The target is the Co2+/Mg2+ efflux protein ApaG from Phycisphaerae.

Target sequence: METEGSHNVVVEATPRFAPEHSDPKQGRWIFIYRIRIENQSEGPVRVLVRHWEIVDADGDKNIIDDEGVVGCQPRLDPGETFEYESFCALPTEWGTMEGHYMAEDRYGQPMQVQIPRMHLHP

Starting nanobody, numbered sequentially rather than by an antibody scheme: QWQLVESGGGLVQAGGSLRLSCTASGFTFRDAIMGWYRQTAGNEREWVAFIGFGGTTNYADSVKGRFTISRDNAKNTVYLQMNSLKPEDTAVYYCAAKHISRDSPSWGQGTPVTVSS

All structures and binding outcomes here are computed predictions, not measurements.

## Step 1: Position 30

The starting binder has no reliable pose on the target. Is mutating its CDR1 Arg30 to Phe an upgrade for predicted binding?

Result: Yes, and this design becomes the incumbent. Phe30 rests against the target's loop residues Glu20 and His21, suggesting that a flat ring settles there better than a flexible, charged chain.

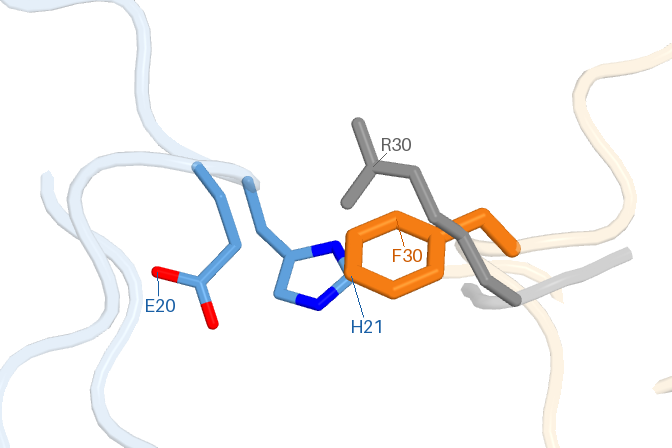
Arg30 to Phe beside target Glu20 and His21, with the old side chain gray, the new one orange and target residues blue. Dashes in these pictures mark polar contacts in a single prediction; the text counts only contacts that most of the models share.

## Step 2: Positions 56 and 100

In CDR2, Thr56 touches target Tyr84; in CDR3, Ile100 touches target His21, Ile30 and Phe87. How do Thr56 to Leu and Ile100 to Val change predicted affinity?

Result: They raise it, and both are kept. Leu56 spans target Arg34, Tyr84 and Glu85, while Val100 trades His21 for Arg28. Leucine's longer reach may outweigh contacts lost by binder Phe50 and Gly54, though either mutation could be responsible.

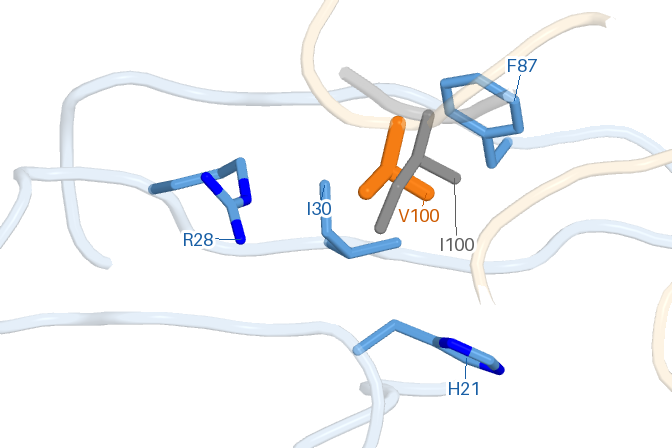
Ile100 to Val with target His21, Arg28, Ile30 and Phe87.

## Step 3: Positions 30, 56 and 57

Phe30 lies on target Glu20 and His21, Leu56 covers target Arg34, Tyr84 and Glu85, and Thr57 has no lasting contact. Is predicted binding enhanced by Phe30 to Arg, Leu56 to Thr and Thr57 to Ala?

Result: No, it is diminished. Arg30 only grazes His21, Thr56 only grazes Glu85, and binder Asn58 leaves target Phe82. Lost nonpolar packing is the likely cost.

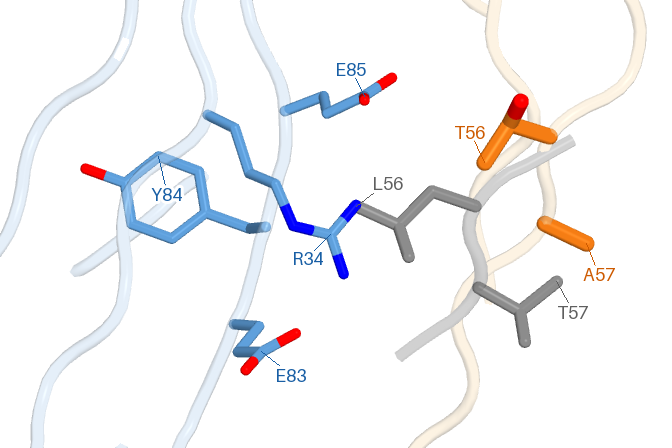
Leu56 to Thr and Thr57 to Ala with target Arg34, Glu83, Tyr84 and Glu85.

## Step 4: Positions 31 and 53

CDR1's Asp31 hydrogen-bonds to target His21, and CDR2's Phe53 sits against target His21, Ile32 and Phe87. Is there any predicted binding penalty from Asp31 to Gln and Phe53 to Tyr?

Result: Yes, a large one. Gln31 bonds to His21 and the target's Glu20 backbone. Tyr53 meets target Ile32, Ser86 and the Glu85 backbone but leaves His21 and Phe87, and binder Ile33 also loses Phe87. The added hydroxyl may suit this largely nonpolar patch poorly, although Gln31 could share the blame.

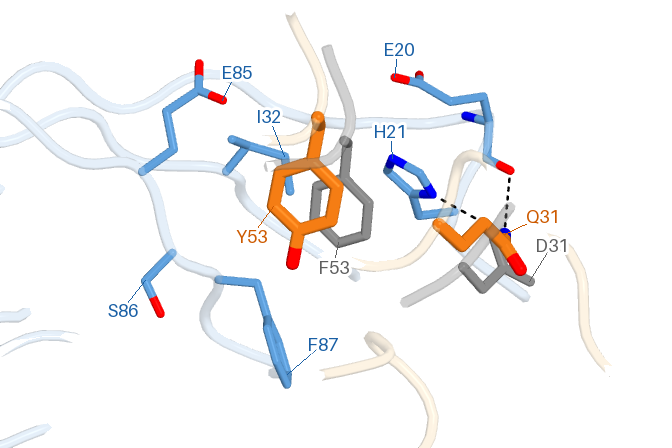
Phe53 to Tyr and Asp31 to Gln with target Glu20, His21, Ile32, Glu85, Ser86 and Phe87.

## Step 5: Positions 30 and 54

Phe30 covers target Glu20 and His21, while Gly54 just brushes target Glu85. Do Phe30 to Ile and Gly54 to Leu raise predicted binding?

Result: They don't; they lower it. Ile30 hardly reaches His21, and Leu54 only skims target Arg16 and Glu85. Hydrophobicity alone seems insufficient without a matching shape.

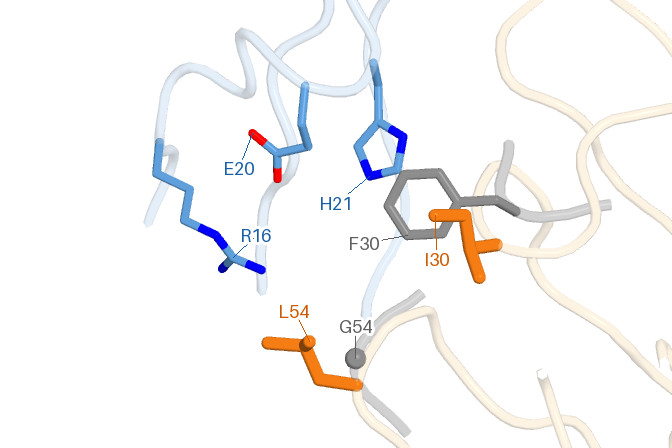
Phe30 to Ile and Gly54 to Leu with target Arg16, Glu20 and His21.

## Step 6: Positions 31, 56 and 58

Asp31 bonds to target His21, and Leu56 spans target Arg34, Tyr84 and Glu85. CDR2's Asn58 touches target Phe82 and bonds to the Glu83 backbone. Are Asp31 to Thr, Leu56 to Ile and Asn58 to Thr an upgrade over the incumbent?

Result: No, they are a large predicted downgrade. No dependable pose emerges, so there are no new contacts to explain the drop.

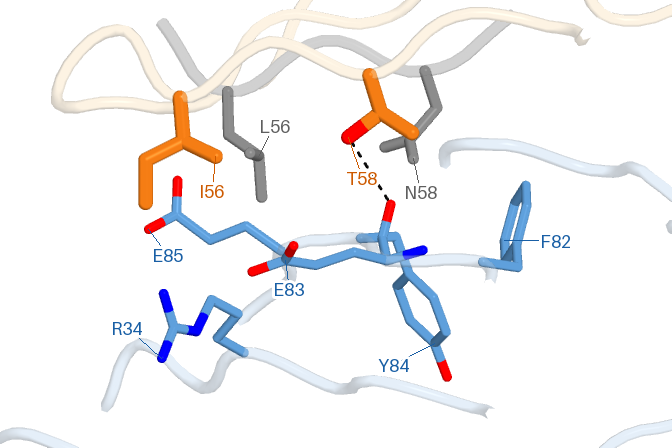
Leu56 to Ile and Asn58 to Thr with target Arg34 and Phe82 through Glu85.

## Step 7: Positions 100 and 103

In CDR3, Val100 meets target Arg28, Ile30 and Phe87, while Asp103 has no stable partner. How do Val100 to Phe and Asp103 to Asn change affinity?

Result: They are predicted to lower it. Phe100 meets the same residues, Asn103 stays unengaged, and binder Phe50 gains target Tyr84. These contacts do not explain the loss.

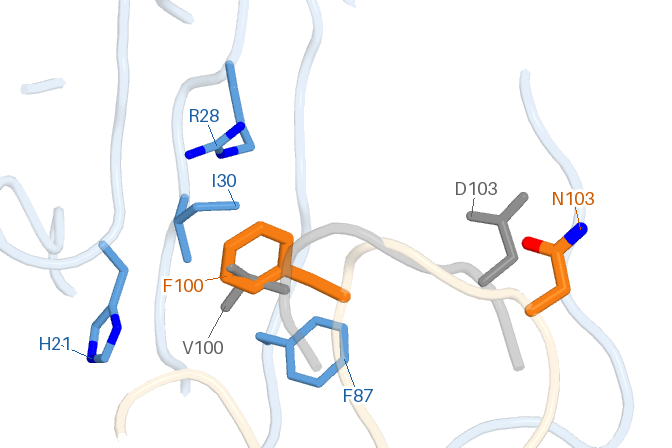
Val100 to Phe and Asp103 to Asn with target His21, Arg28, Ile30 and Phe87.

## Step 8: Position 98

CDR3's Lys98 leans on target Phe87, near the target's similarly positive Arg50. Is predicted binding enhanced by Lys98 to Arg?

Result: No, it is essentially unaltered, and Lys98 stays. Arg98 still touches Phe87 but no longer approaches Arg50 closely, which suggests that the repulsion costs little.

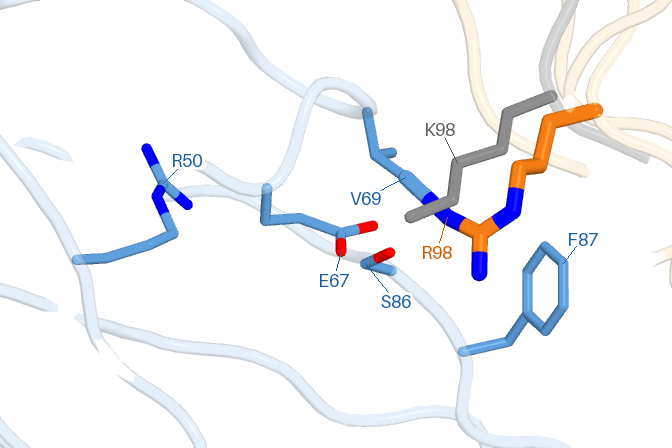
Lys98 to Arg with target Arg50, Glu67, Val69, Ser86 and Phe87.

## Step 9: Position 58

Asn58 rests on target Phe82 and hydrogen-bonds to the Glu83 backbone. Does Asn58 to Phe carry any predicted binding penalty?

Result: Yes. Phe58 lies against Glu83 without the hydrogen bond or the Phe82 contact, and binder Leu56 loses target Glu85. This strand apparently favors a partner for its backbone, which an amide can be and a phenyl ring cannot.

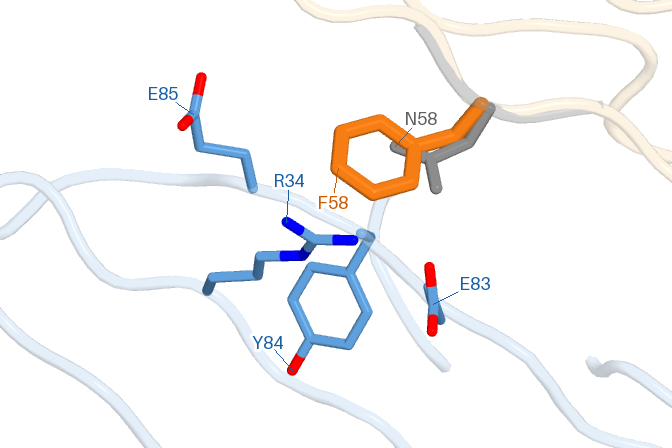
Asn58 to Phe, with the old binder laid onto the new pose, beside target Arg34, Glu83, Tyr84 and Glu85.

## Step 10: Position 98 again

Lys98 still touches target Phe87, close to target Arg50. Does reversing the charge, Lys98 to Asp, raise binding?

Result: It doesn't; predicted binding is flat, and the incumbent stands. Asp98 retains Phe87 without forming a salt bridge to Arg50, while binder Glu44 nears the like-charged target Glu67. Charge at position 98 seems to matter little.

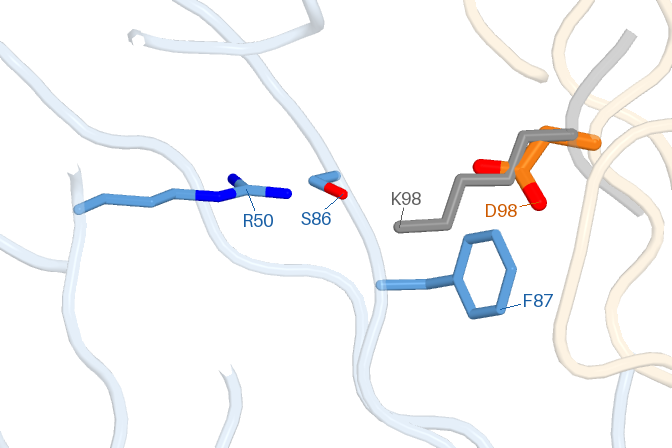
Lys98 to Asp with target Arg50, Ser86 and Phe87.

## Step 11: Positions 50, 54 and 104

CDR2's Phe50 touches target Val70, Gly54 grazes target Glu85, and CDR3's Ser104 has no regular contact. Are Phe50 to Tyr, Gly54 to Ser and Ser104 to Arg an upgrade for predicted binding?

Result: Yes, and all three join the incumbent. Tyr50 keeps Val70 and hydrogen-bonds to the Glu85 backbone, while Ser54 bonds to Glu85 through its own backbone and side chain. Framework Trp47 gains target Gly71; Arg104 stays unengaged. The bonding around Glu85 plausibly helps, though no mutation is isolated.

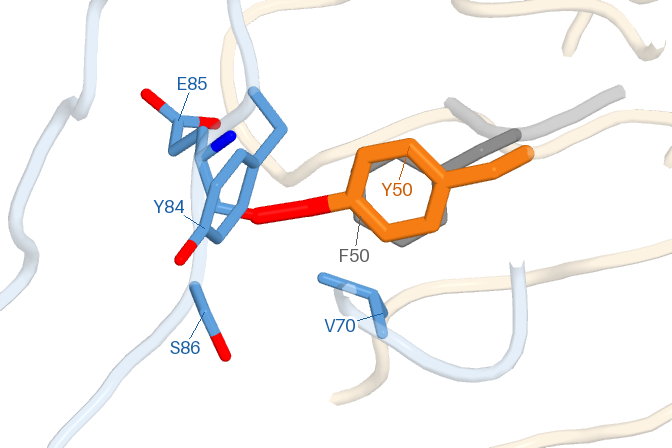
Phe50 to Tyr with target Val70, Tyr84, Glu85 and Ser86.

## Step 12: Positions 30, 52 and 101

Phe30 sits on target Glu20 and His21, CDR2's Gly52 skims target Glu85, and CDR3's Ser101 skims target Arg28. How do Phe30 to Arg, Gly52 to Ser and Ser101 to Leu change predicted affinity?

Result: They leave it about the same and are not kept. Ser52 bonds to Glu85, Leu101 presses on Arg28, and binder Tyr37 reaches target Val70. However, Arg30 merely brushes His21, binder Trp47 loses target Gly71, and binder Phe53 and Ser54 lose their backbone bonds to Glu85. Gains and losses may cancel.

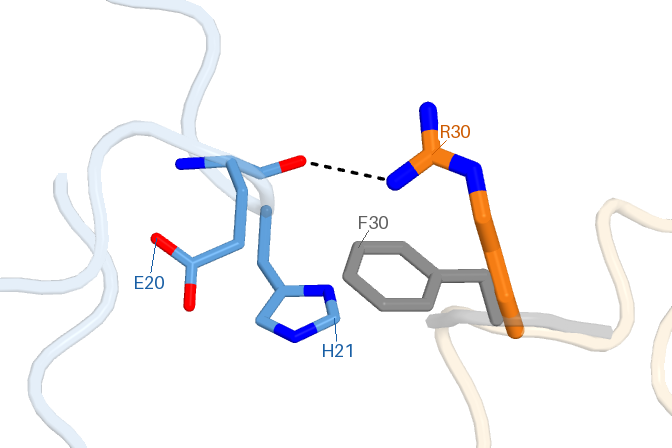
Phe30 to Arg with target Glu20 and His21.

## Step 13: Positions 30, 56 and 101

Phe30 meets target Glu20 and His21, Leu56 now lies along target Glu83, Tyr84 and Glu85, and Ser101 grazes target Arg28. Is predicted binding enhanced by Phe30 to Arg, Leu56 to Gly and Ser101 to Leu?

Result: No, it is diminished. Leu101 again reaches Arg28, but Arg30 scarcely meets His21, Gly56 holds nothing, and binder Phe53 and Ser54 again lose their backbone bonds. The grip on the target's strand probably loosens too much for Leu101 to compensate.

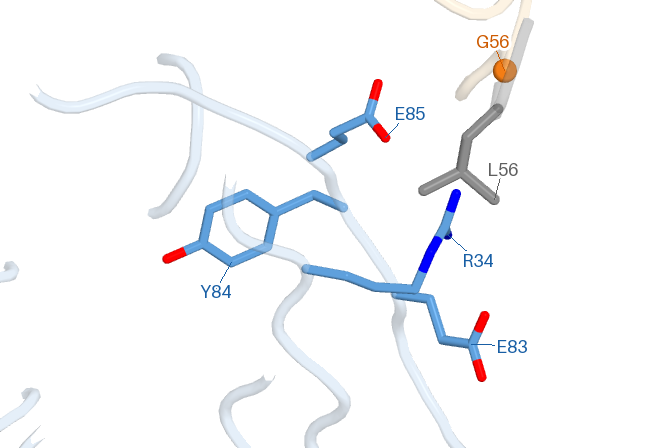
Leu56 to Gly with target Arg34, Glu83, Tyr84 and Glu85.

## Step 14: Positions 98, 100 and 101

Lys98 touches target Phe87, Val100 touches target Ile30 and Phe87, and Ser101 brushes target Arg28. Is there any predicted binding penalty from Lys98 to Thr, Val100 to Ile and Ser101 to Val?

Result: Yes, there is. Thr98 keeps Phe87, Ile100 adds target His21, and Val101 settles against Arg28. The contacts leave the penalty unexplained: touching more of the target need not improve a design.

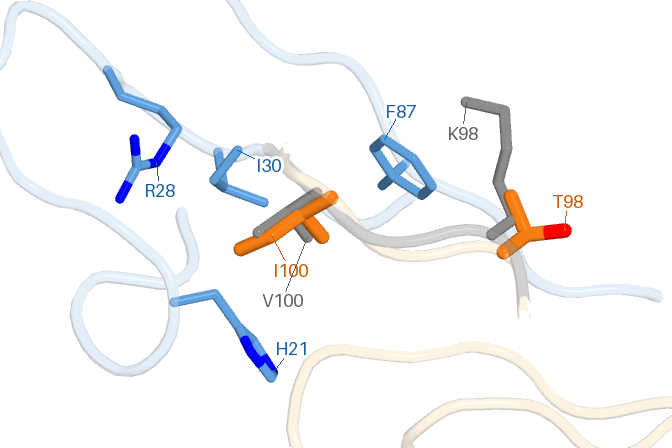
Val100 to Ile and Lys98 to Thr with target His21, Arg28, Ile30 and Phe87.

## Step 15: Positions 29, 50 and 98

CDR1's Phe29 has no persistent target contact, Tyr50 touches target Val70 and bonds to the Glu85 backbone, and Lys98 leans on target Phe87. Do Phe29 to Ile, Tyr50 to Phe and Lys98 to Asn raise predicted binding?

Result: They do, and all three carry forward. Ile29 remains unengaged, Phe50 keeps Val70 without the hydrogen bond, and Asn98 hardly reaches Phe87. The contacts do not account for the gain, but the Tyr50 hydroxyl appears dispensable.

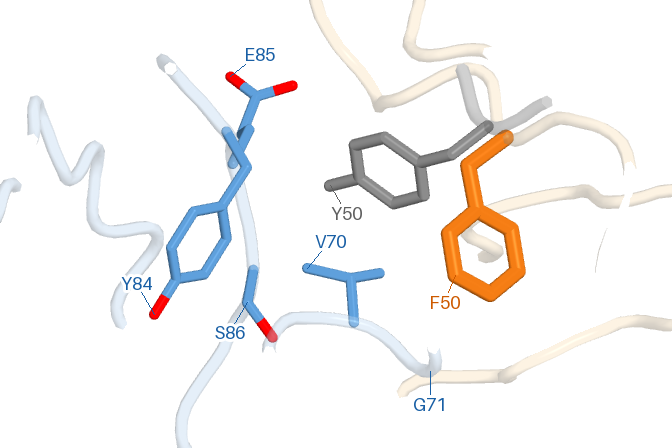
Tyr50 to Phe with target Val70, Gly71, Tyr84, Glu85 and Ser86.

## Step 16: Positions 30, 54 and 100

Phe30 covers target Glu20 and His21, Ser54 now bonds to target Arg34 and Glu85, and Val100 meets target His21, Ile30 and Phe87. Are Phe30 to Trp, Ser54 to Arg and Val100 to Ser an upgrade?

Result: No, they are a large predicted downgrade, with no trustworthy pose to interpret. Added bulk at 30, a positive charge near Arg34 and lost nonpolar surface at 100 could each contribute.

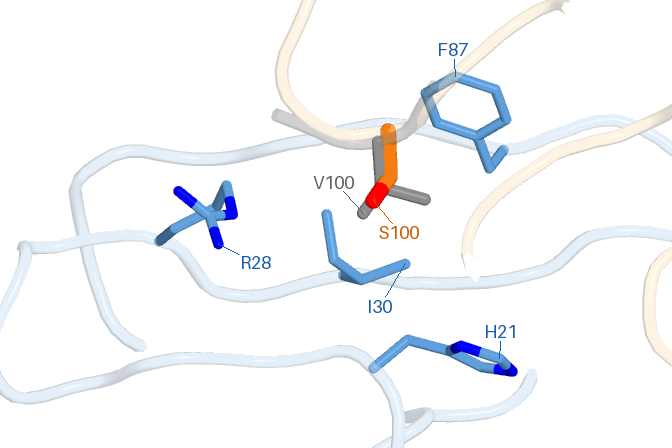
Val100 to Ser with target His21, Arg28, Ile30 and Phe87.

## Step 17: Position 54

Ser54 hydrogen-bonds to target Arg34 and Glu85, and its backbone also bonds to Glu85. How does Ser54 to Val change predicted affinity?

Result: It lowers it, so Ser54 stays. Val54 loses those bonds and only grazes Glu85. A small hydroxyl group likely suits these charged neighbors better than a branched hydrocarbon.

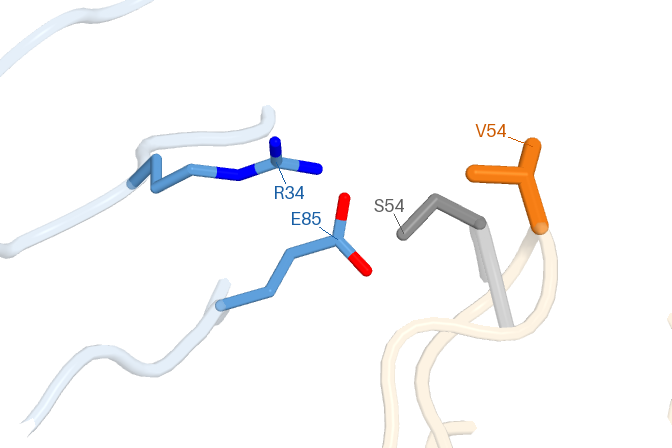
Ser54 to Val with target Arg34 and Glu85.

## What the predictions favor

The best design comes from step 15 and is predicted to bind far better than the start. It carries Phe29 to Ile, Arg30 to Phe, Gly54 to Ser, Thr56 to Leu, Lys98 to Asn, Ile100 to Val and Ser104 to Arg.

Final sequence: QWQLVESGGGLVQAGGSLRLSCTASGFTIFDAIMGWYRQTAGNEREWVAFIGFSGLTNYADSVKGRFTISRDNAKNTVYLQMNSLKPEDTAVYYCAANHVSRDRPSWGQGTPVTVSS

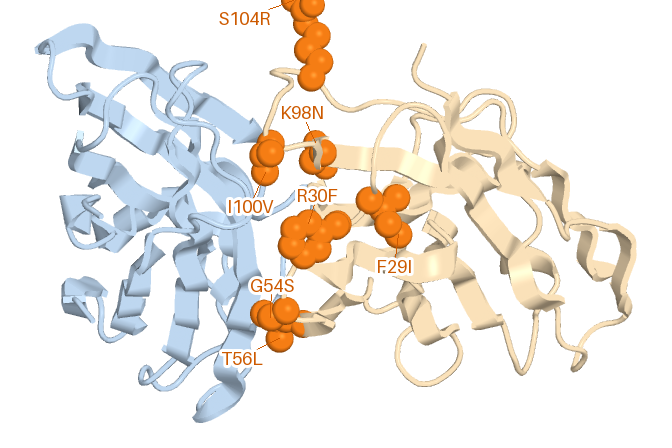
The final complex, with the target pale blue, the binder pale orange and side chains that differ from the start as orange spheres.

Along the target's strand from Phe82 to Phe87, the predictions favor hydrogen bonds interleaved with nonpolar packing. Single mutations give the clearest support to the binder's small, polar Ser54, facing Arg34 and Glu85, and Asn58, facing the Glu83 backbone. Between them, Leu56 supplies a nonpolar surface.

Combined mutations suggest keeping binder Phe30 and Asp31 at the target's Glu20 and His21 loop, Phe53 against target Ile32 and Phe87, and a compact, hydrophobic Val100 against target Ile30 and Phe87. Binder Ile33, Trp47, Phe50 and Ser101 add packing on target Phe87, Cys72, Val70 and Arg28, respectively, while position 98 tolerates either charge.

The predictions disfavor hydrophobic replacements at binder positions 54 and 58. With less certainty, they also argue against removing the ring at 30, shortening 56, adding a hydroxyl at 53, or making 100 larger or polar.